The target is the omega subunit of bacterial DNA-directed RNA polymerase.

Target sequence: MRLEQLTAKALETANIDRYQLAIAVAKRSEELLNGATTKLNVDVKKAKTADIALMEIAEGHITVKGFVNRD

Starting nanobody, numbered sequentially along the chain: EVQLVESGGGVVQPGRSLRLSCAASGFPISNSLMHWVRQAPGKGLEWIGNILTPALLVYNPSLKSLVTISRDDSTNTLYLQMNSLRAEDTAIYYCARHSFSDPPRFYWGKGTLVTVSS

Folding the sequences together gives this model.
């Protein structure tokens, strides 16, 4: 899946805008760098953690918090 | 250990283009949310935009037609291309790494000055 298609899927799955997605992916990428595990069948040491985080959000494995909670 | 060094600033004539660089060390730019921000003399900070992936860039709507953000992961370098420069684009330009560790914070470069003057 190309990066643009994966990004579009992540936006749809998480129901957020591009700025919110950038924040969510960056935060999750740092968690993965700091030793967090992933349900994806990928080697965290061999892949870009931002790409792993984007895939996790697109597949619905990670809930994006803090951006959808409004009156 | 995290360092950001901007370069490429200087005096340019109105209407010209300029590309700024931000050399990053201590972290992989490819996994990081990077911002460009500027501060004109006597003004507050103005956000220009950010990049996380080649497909996930966000720009300040008022600047979108004038700027392009890119990066080179192999050299760990962030770029800002500015076109059709005007006197009001005179500012110190900063790159920043948006960290989400506890506590969340920005790591700022020292800035590079761009002066647009006839």
């Amino acid at each position: 899946m190309r990066l643009e298609q994966l990004t579009a899927k992540a936006l749809e799955t998480a129901n957020i805008d591009r700025y919110q997605l950038a924040i969510a992916v960056a935060k999750r990428s740092e968690e993965l760098l700091n030793g967090a595990t992933t349900k994806l069948n990928v080697d965290v040491k061999k892949a870009k953690t931002a790409d792993i985080a984007l895939m996790e959000i697109a597949e619905g494995h990670i809930t994006v918090k803090g951006f959808v909670n409004r009156d | 250990e995290v360092q950001l060094v901007e370069s490429g600033g200087g005096v340019v004539q109105p209407g010209r283009s300029l590309r700024l660089s931000c050399a990053a060390s201590g972290f992989p730019i490819s996994n990081s949310l990077m911002h460009w921000v500027r501060q004109a003399p006597g003004k507050g900070l103005e956000w220009i935009g950010n990049i996380l992936t080649p497909a996930l860039l966000v720009y300040n709507p008022s600047l979108k037609s004038l700027v392009t953000i890119s990066r080179d992961d192999s050299t760990n370098t962030l770029y800002l291309q500015m076109n059709s420069l005007r006197a009001e684009d005179t500012a110190i330009y900063y790159c920043a790494r948006h960290s989400f560790s506890d506590p969340p914070r920005f790591y700022w470069g020292k800035g590079t000055l761009v002066t647009v003057s006839s």

All structures and binding effects described here are computed, not measured.

In the V58E variant, the binder's predicted hold on the target is about the same as that of the starting design. V58, in CDR2, rests against target R18 and Y19, while glutamate only grazes them and forms no salt bridge with the arginine. Nearby, binder L56 trades its contact with target A22 for one with T7. Placing an acid near a basic residue does not guarantee that they pair, and V58 stays.

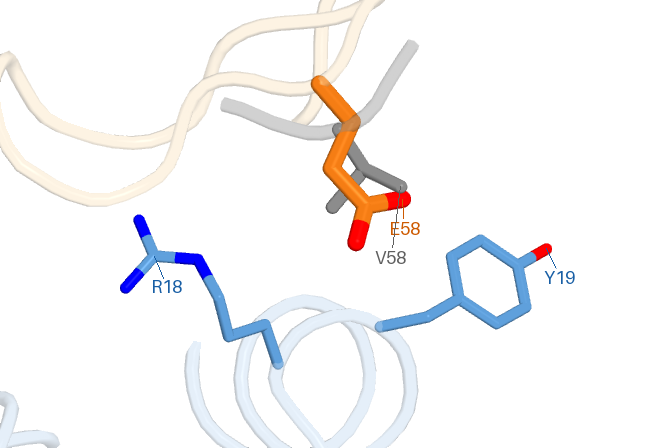
V58E beside target R18 and Y19, with the old side chain in gray, the new one in orange and target residues in blue. The close-ups each come from a single predicted structure, whose polar contacts are dashed; the discussion ignores those that don't recur across predictions.

Introducing P54R into the binder keeps its predicted affinity roughly where it was. This CDR2 proline lies against target L3, and so does the arginine. The aliphatic part of arginine can probably stand in for the proline ring, but its charge finds no partner. The mutation is not carried forward.

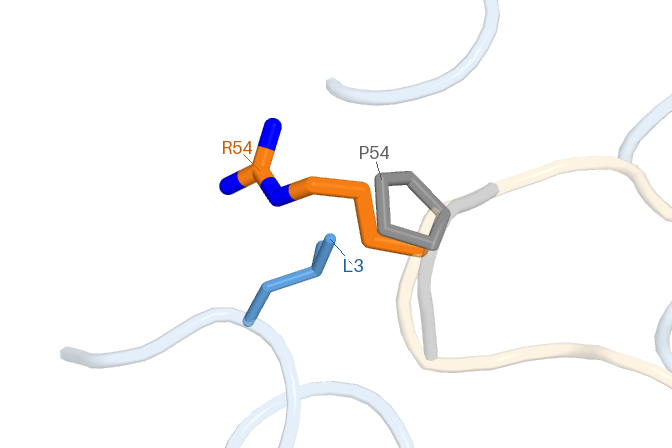
P54R next to target L3.

With H98I, the binder is modified in CDR3, and its predicted affinity falls. H98 only brushes target I23 and E30, yet with isoleucine there the binder cannot be placed reliably on the target. Such light contacts do not explain the loss. One possibility is that histidine helps to shape CDR3, and it stays in place.

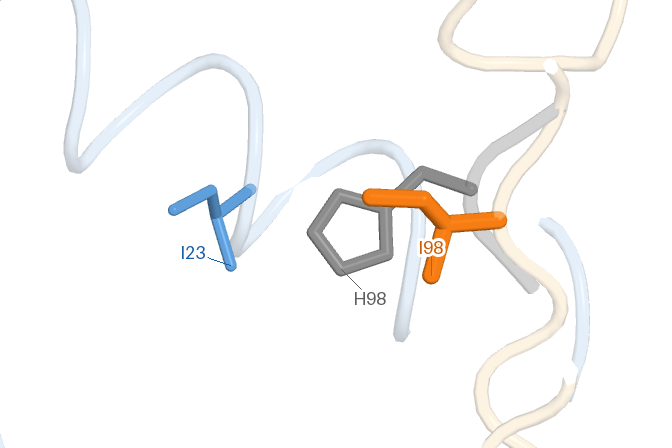
H98I near target I23.

The modelled interface of S99H is likely on a par with that of the best design so far. S99, in CDR3, hardly reaches target E30, whereas histidine forms a hydrogen bond with it. At the same time, the backbones of binder F100 and S101 lose their hydrogen bonds to that glutamate. The gain and the losses may cancel, and S99 is retained.

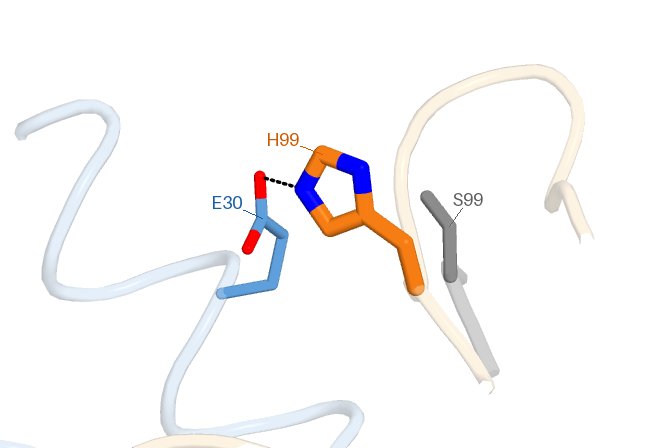
S99H beside target E30.

For F100R, the predicted effect on binding is unfavorable. F100, in CDR3, lies across target I23, A26, K27 and E30 along a helix, and its backbone forms a hydrogen bond with E30. The arginine variant has no dependable bound structure, so its contacts are unknown. A flexible, positive side chain is plausibly a poor substitute for a ring that covers nonpolar surface next to a lysine. F100 stays.

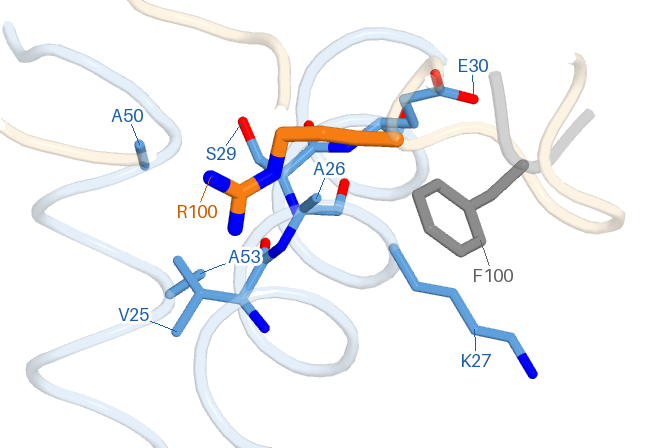
F100R laid onto the earlier design's pose, with target residues including A26, K27 and E30.

The N31H variant is predicted to bind the target about as well as the best design so far. N31, in CDR1, forms hydrogen bonds with target T49 and with the backbone at T49 and A50, while its own backbone bonds to target S29. Histidine gives up this network and only skims target K48 and T49. The contacts do not explain why that costs so little. The mutation is not kept.

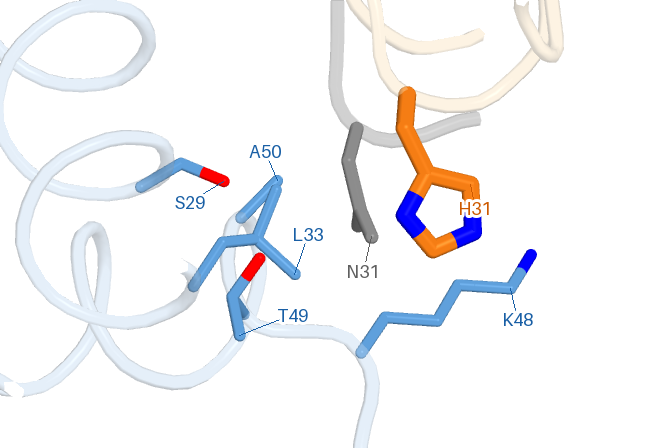
N31H among target S29, L33, K48, T49 and A50.

In the S101Y variant, the binder's computed hold on the target is essentially unchanged. S101, in CDR3, forms hydrogen bonds with target E30 through both backbone and side chain. Tyrosine preserves the backbone bond, but its longer side chain reaches target N34 instead, lying against it and forming a hydrogen bond. This looks like an even exchange of polar partners, and the starting design remains the best so far.

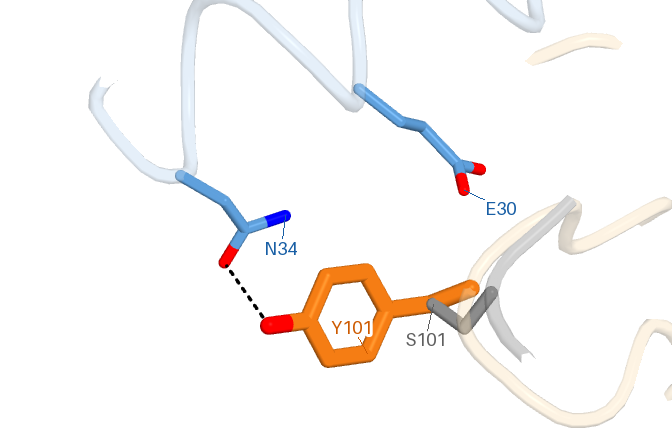
S101Y with target E30 and N34.

Introducing L52V into the binder greatly raises its predicted affinity for the target. Leucine and valine at this CDR2 position touch the same nonpolar helix patch, target A22, V25 and A26, so the contacts alone do not account for the gain. The shorter valine may let the binder settle more closely against these small side chains while still keeping them covered. L52V is carried forward, making this the best design so far.

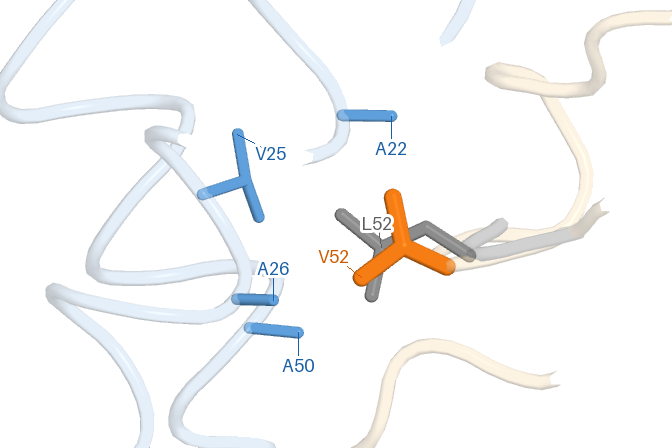
L52V facing target A22, V25, A26 and A50.

When the L52V design is further modified by H98N, its predicted affinity falls. Asparagine keeps the faint contact with target E30 but not the one with I23, and binder framework residue W47 loses its contact with target Y19. Since both a nonpolar and a polar replacement fare worse, the particular shape of histidine may matter here, perhaps by supporting neighboring binder residues. H98 is retained.

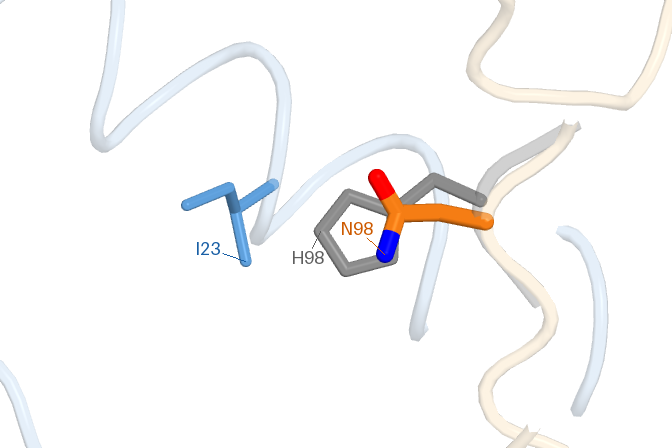
H98N near target I23.

The computed interface of F100V is likely about as good as that of the best design so far. Valine still meets target I23, A26 and K27 and keeps the backbone hydrogen bond to E30. It no longer lies against E30, but binder S99 gains a hydrogen bond to that residue. A smaller nonpolar side chain appears sufficient here, though it offers no advantage and is not adopted.

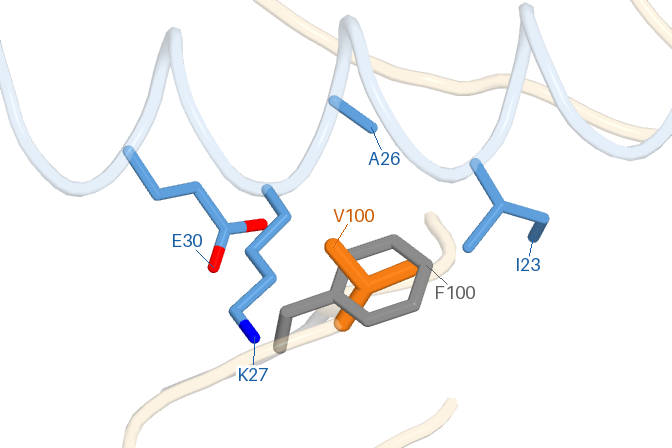
F100V against target I23, A26, K27 and E30.

For L57D, the computed effect on binding is favorable. In the best design so far, this CDR2 leucine engages target R18 only through a backbone hydrogen bond. Aspartate keeps that bond and adds a salt bridge to the same arginine, which probably explains the gain. The backbone bond may help to position the charges for a pairing that V58E does not achieve. L57D is carried forward, giving L52V/L57D.

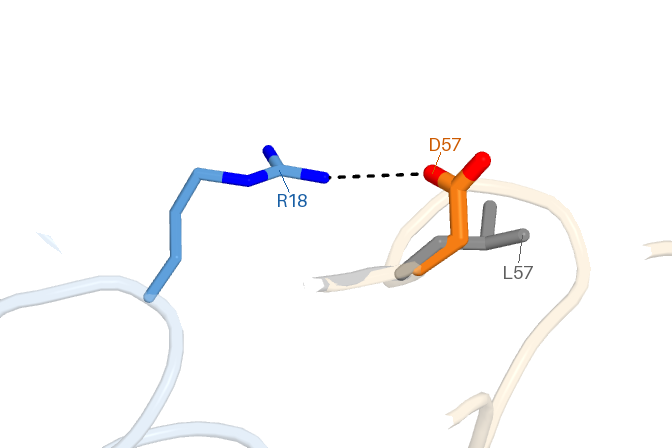
L57D beside target R18.

The N31R variant is predicted to bind the target far worse than L52V/L57D. Arginine retains the backbone hydrogen bond to target S29 and the contact with target L33 that asparagine makes in this design, but loses the hydrogen bonds to the side chain and backbone of target T49. N31H loses those too, in the starting design, with no clear cost. The added problem may therefore be the length of arginine or its positive charge near target K48. N31 stays.

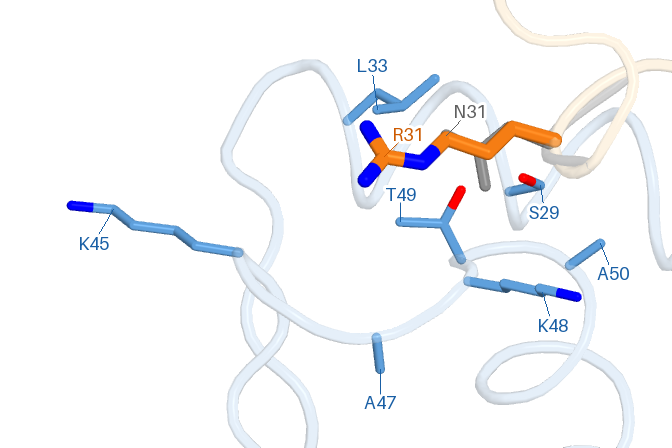
N31R among target residues including S29, L33, K48 and T49.

In the T53Q variant, the binder's predicted hold on the target is weaker. T53, in CDR2, sits against target A50. Glutamine instead forms hydrogen bonds with the A50 backbone and target D51, and touches target L54. The new contacts do not explain the decline, although burying and ordering a longer polar side chain may cost more than they return. T53 is kept.

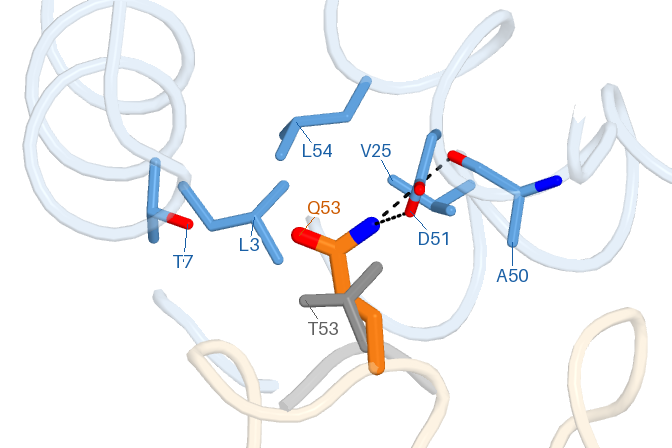
T53Q with nearby target residues including A50, D51 and L54.

Introducing L56I into the binder sharply lowers its predicted affinity. L56, in CDR2, nestles among target R18, L21 and A22. Isoleucine keeps L21 and A22 but leaves R18 and meets target T7 and L54, while binder framework residue R71 comes close to the similarly charged target K48. Branching nearer the backbone may shift how the binder sits and introduce repulsion some distance from the mutation. L56 remains.

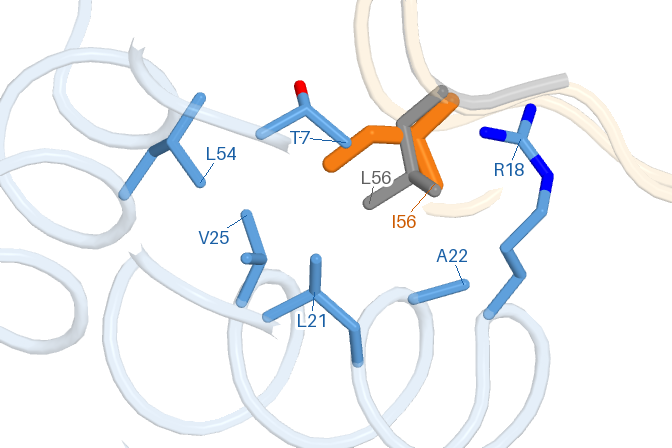
L56I among target T7, R18, L21, A22, V25 and L54.

With A55S, the binder is modified in CDR2, and its predicted affinity holds about steady. Like alanine, serine touches target L3 and E4 and forms a backbone hydrogen bond with R18. Its hydroxyl adds hydrogen bonds to target T7 and the L3 backbone. These may only repay the cost of taking the hydroxyl out of water, and the mutation is not carried forward.

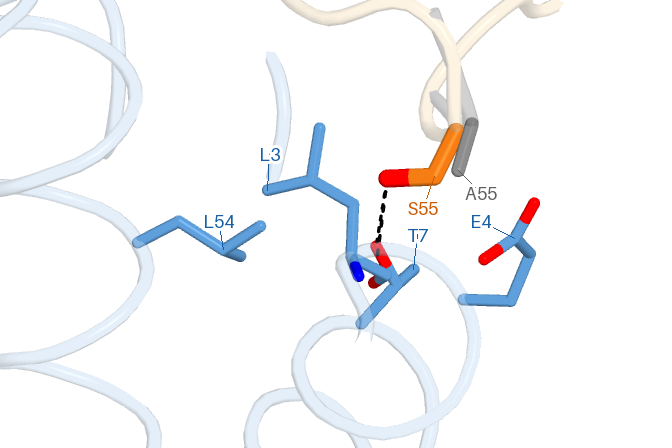
A55S with target L3, E4, T7 and L54.

The modelled interface of S30T is likely worse than that of the best design so far. Serine and threonine at this CDR1 position both lean on target K48, but in the variant the adjacent binder N31 loses its contact with target L33. The extra methyl group may nudge the loop out of its preferred position. S30 stays.

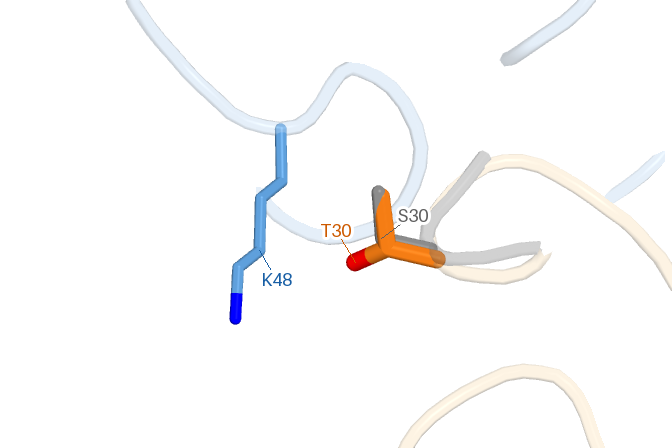
S30T beside target K48.

For F100T, the predicted effect on binding is unfavorable. Threonine still touches target A26 and K27 and keeps the backbone hydrogen bond to E30, even adding a side-chain bond to it, but the contact with target I23 is gone. Valine is nearly the same size, keeps I23 and is tolerated. The comparison suggests that nonpolar cover for I23 is worth more than an added hydrogen bond, and F100 is retained.

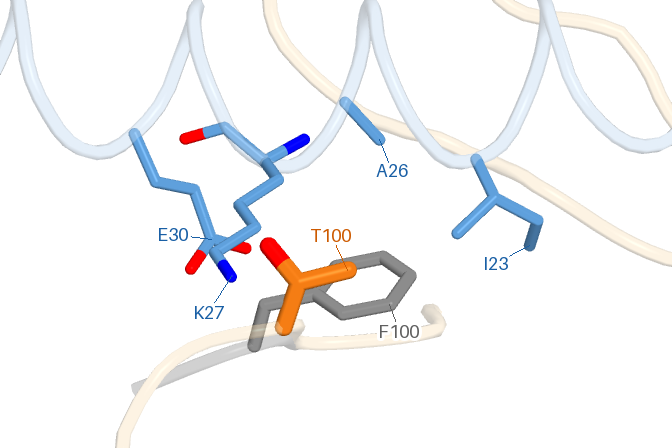
F100T with target I23, A26, K27 and E30.

The V52T variant is expected to bind the target far worse than the best design so far. V52 covers target A22, V25 and A26, whereas threonine yields no trustworthy bound arrangement. The two side chains have almost the same shape, with a hydroxyl replacing a methyl group, so the likely cause is a polar group facing a patch whose side chains cannot form hydrogen bonds. V52 is kept.

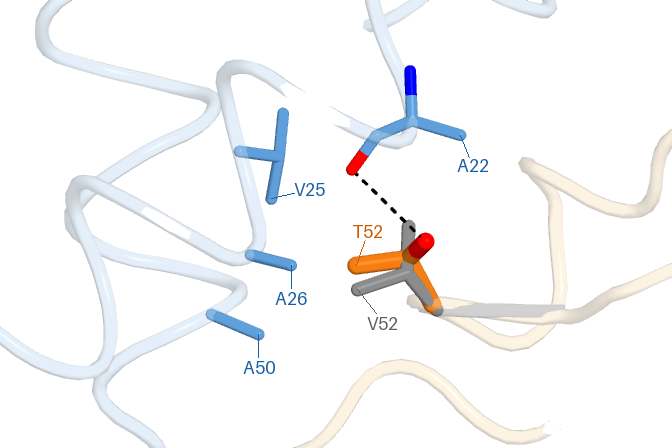
V52T facing target A22, V25, A26 and A50.

In the S32Y variant, the binder's predicted hold on the target is stronger. S32, in CDR1, makes no lasting contact with the target, while tyrosine reaches across to lie against target E30 and L33. The large ring probably covers helix surface that serine is too short to reach, and it does so without displacing other contacts. S32Y is carried forward.

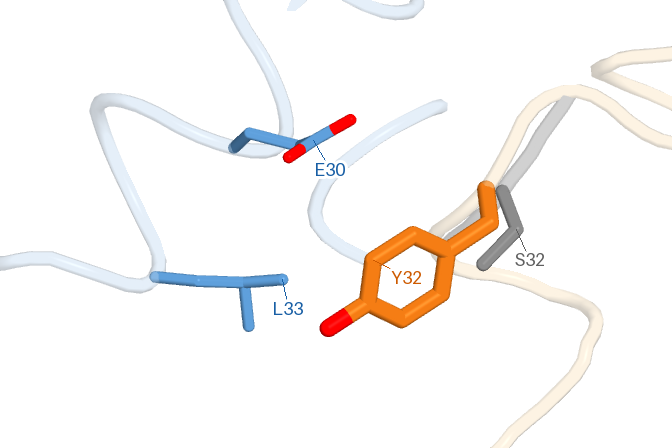
S32Y beside target E30 and L33.

The best design overall is S32Y/L52V/L57D. It is predicted to bind far better than the starting design, and its interface is modelled with confidence.

Final sequence: EVQLVESGGGVVQPGRSLRLSCAASGFPISNYLMHWVRQAPGKGLEWIGNIVTPALDVYNPSLKSLVTISRDDSTNTLYLQMNSLRAEDTAIYYCARHSFSDPPRFYWGKGTLVTVSS

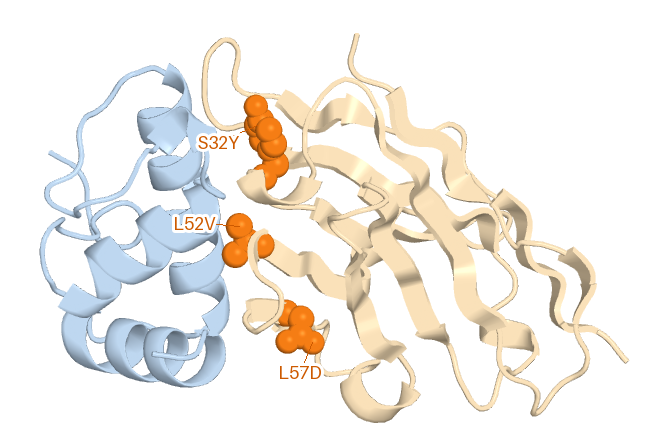
The whole final complex, with the target in pale blue, the binder in pale orange and the S32Y/L52V/L57D side chains as orange spheres.

The predictions favor a binder that covers the target's helical face from R18 to L33 with closely fitting nonpolar side chains, supported by well-placed polar contacts. CDR2 carries much of this interface. Binder position 52 does best with a compact, fully nonpolar valine against target A22, V25 and A26, and position 56 prefers leucine to its isomer against target R18, L21 and A22. Aspartate at binder position 57 pairs with target R18, and the short threonine at 53 suits the space by target A50.

In CDR3, the predictions favor a nonpolar side chain at binder position 100 that reaches target I23, either phenylalanine or valine, together with histidine at 98 despite its light contact. In CDR1, they favor tyrosine at 32 over target E30 and L33, serine at 30, and asparagine or histidine at 31. Binder positions 54, 55, 58, 99 and 101 each tolerate the one replacement tried, without a predicted gain.

The changes to avoid, on these predictions, are polar or charged side chains facing the nonpolar patches at binder positions 52 and 100, arginine at 31 near target K48, glutamine at 53, and branching next to the backbone at 30 and 56. Added hydrogen bonds alone are a poor guide on this target, since those introduced at binder positions 53, 55, 99, 100 and 101 bring no improvement in predicted binding.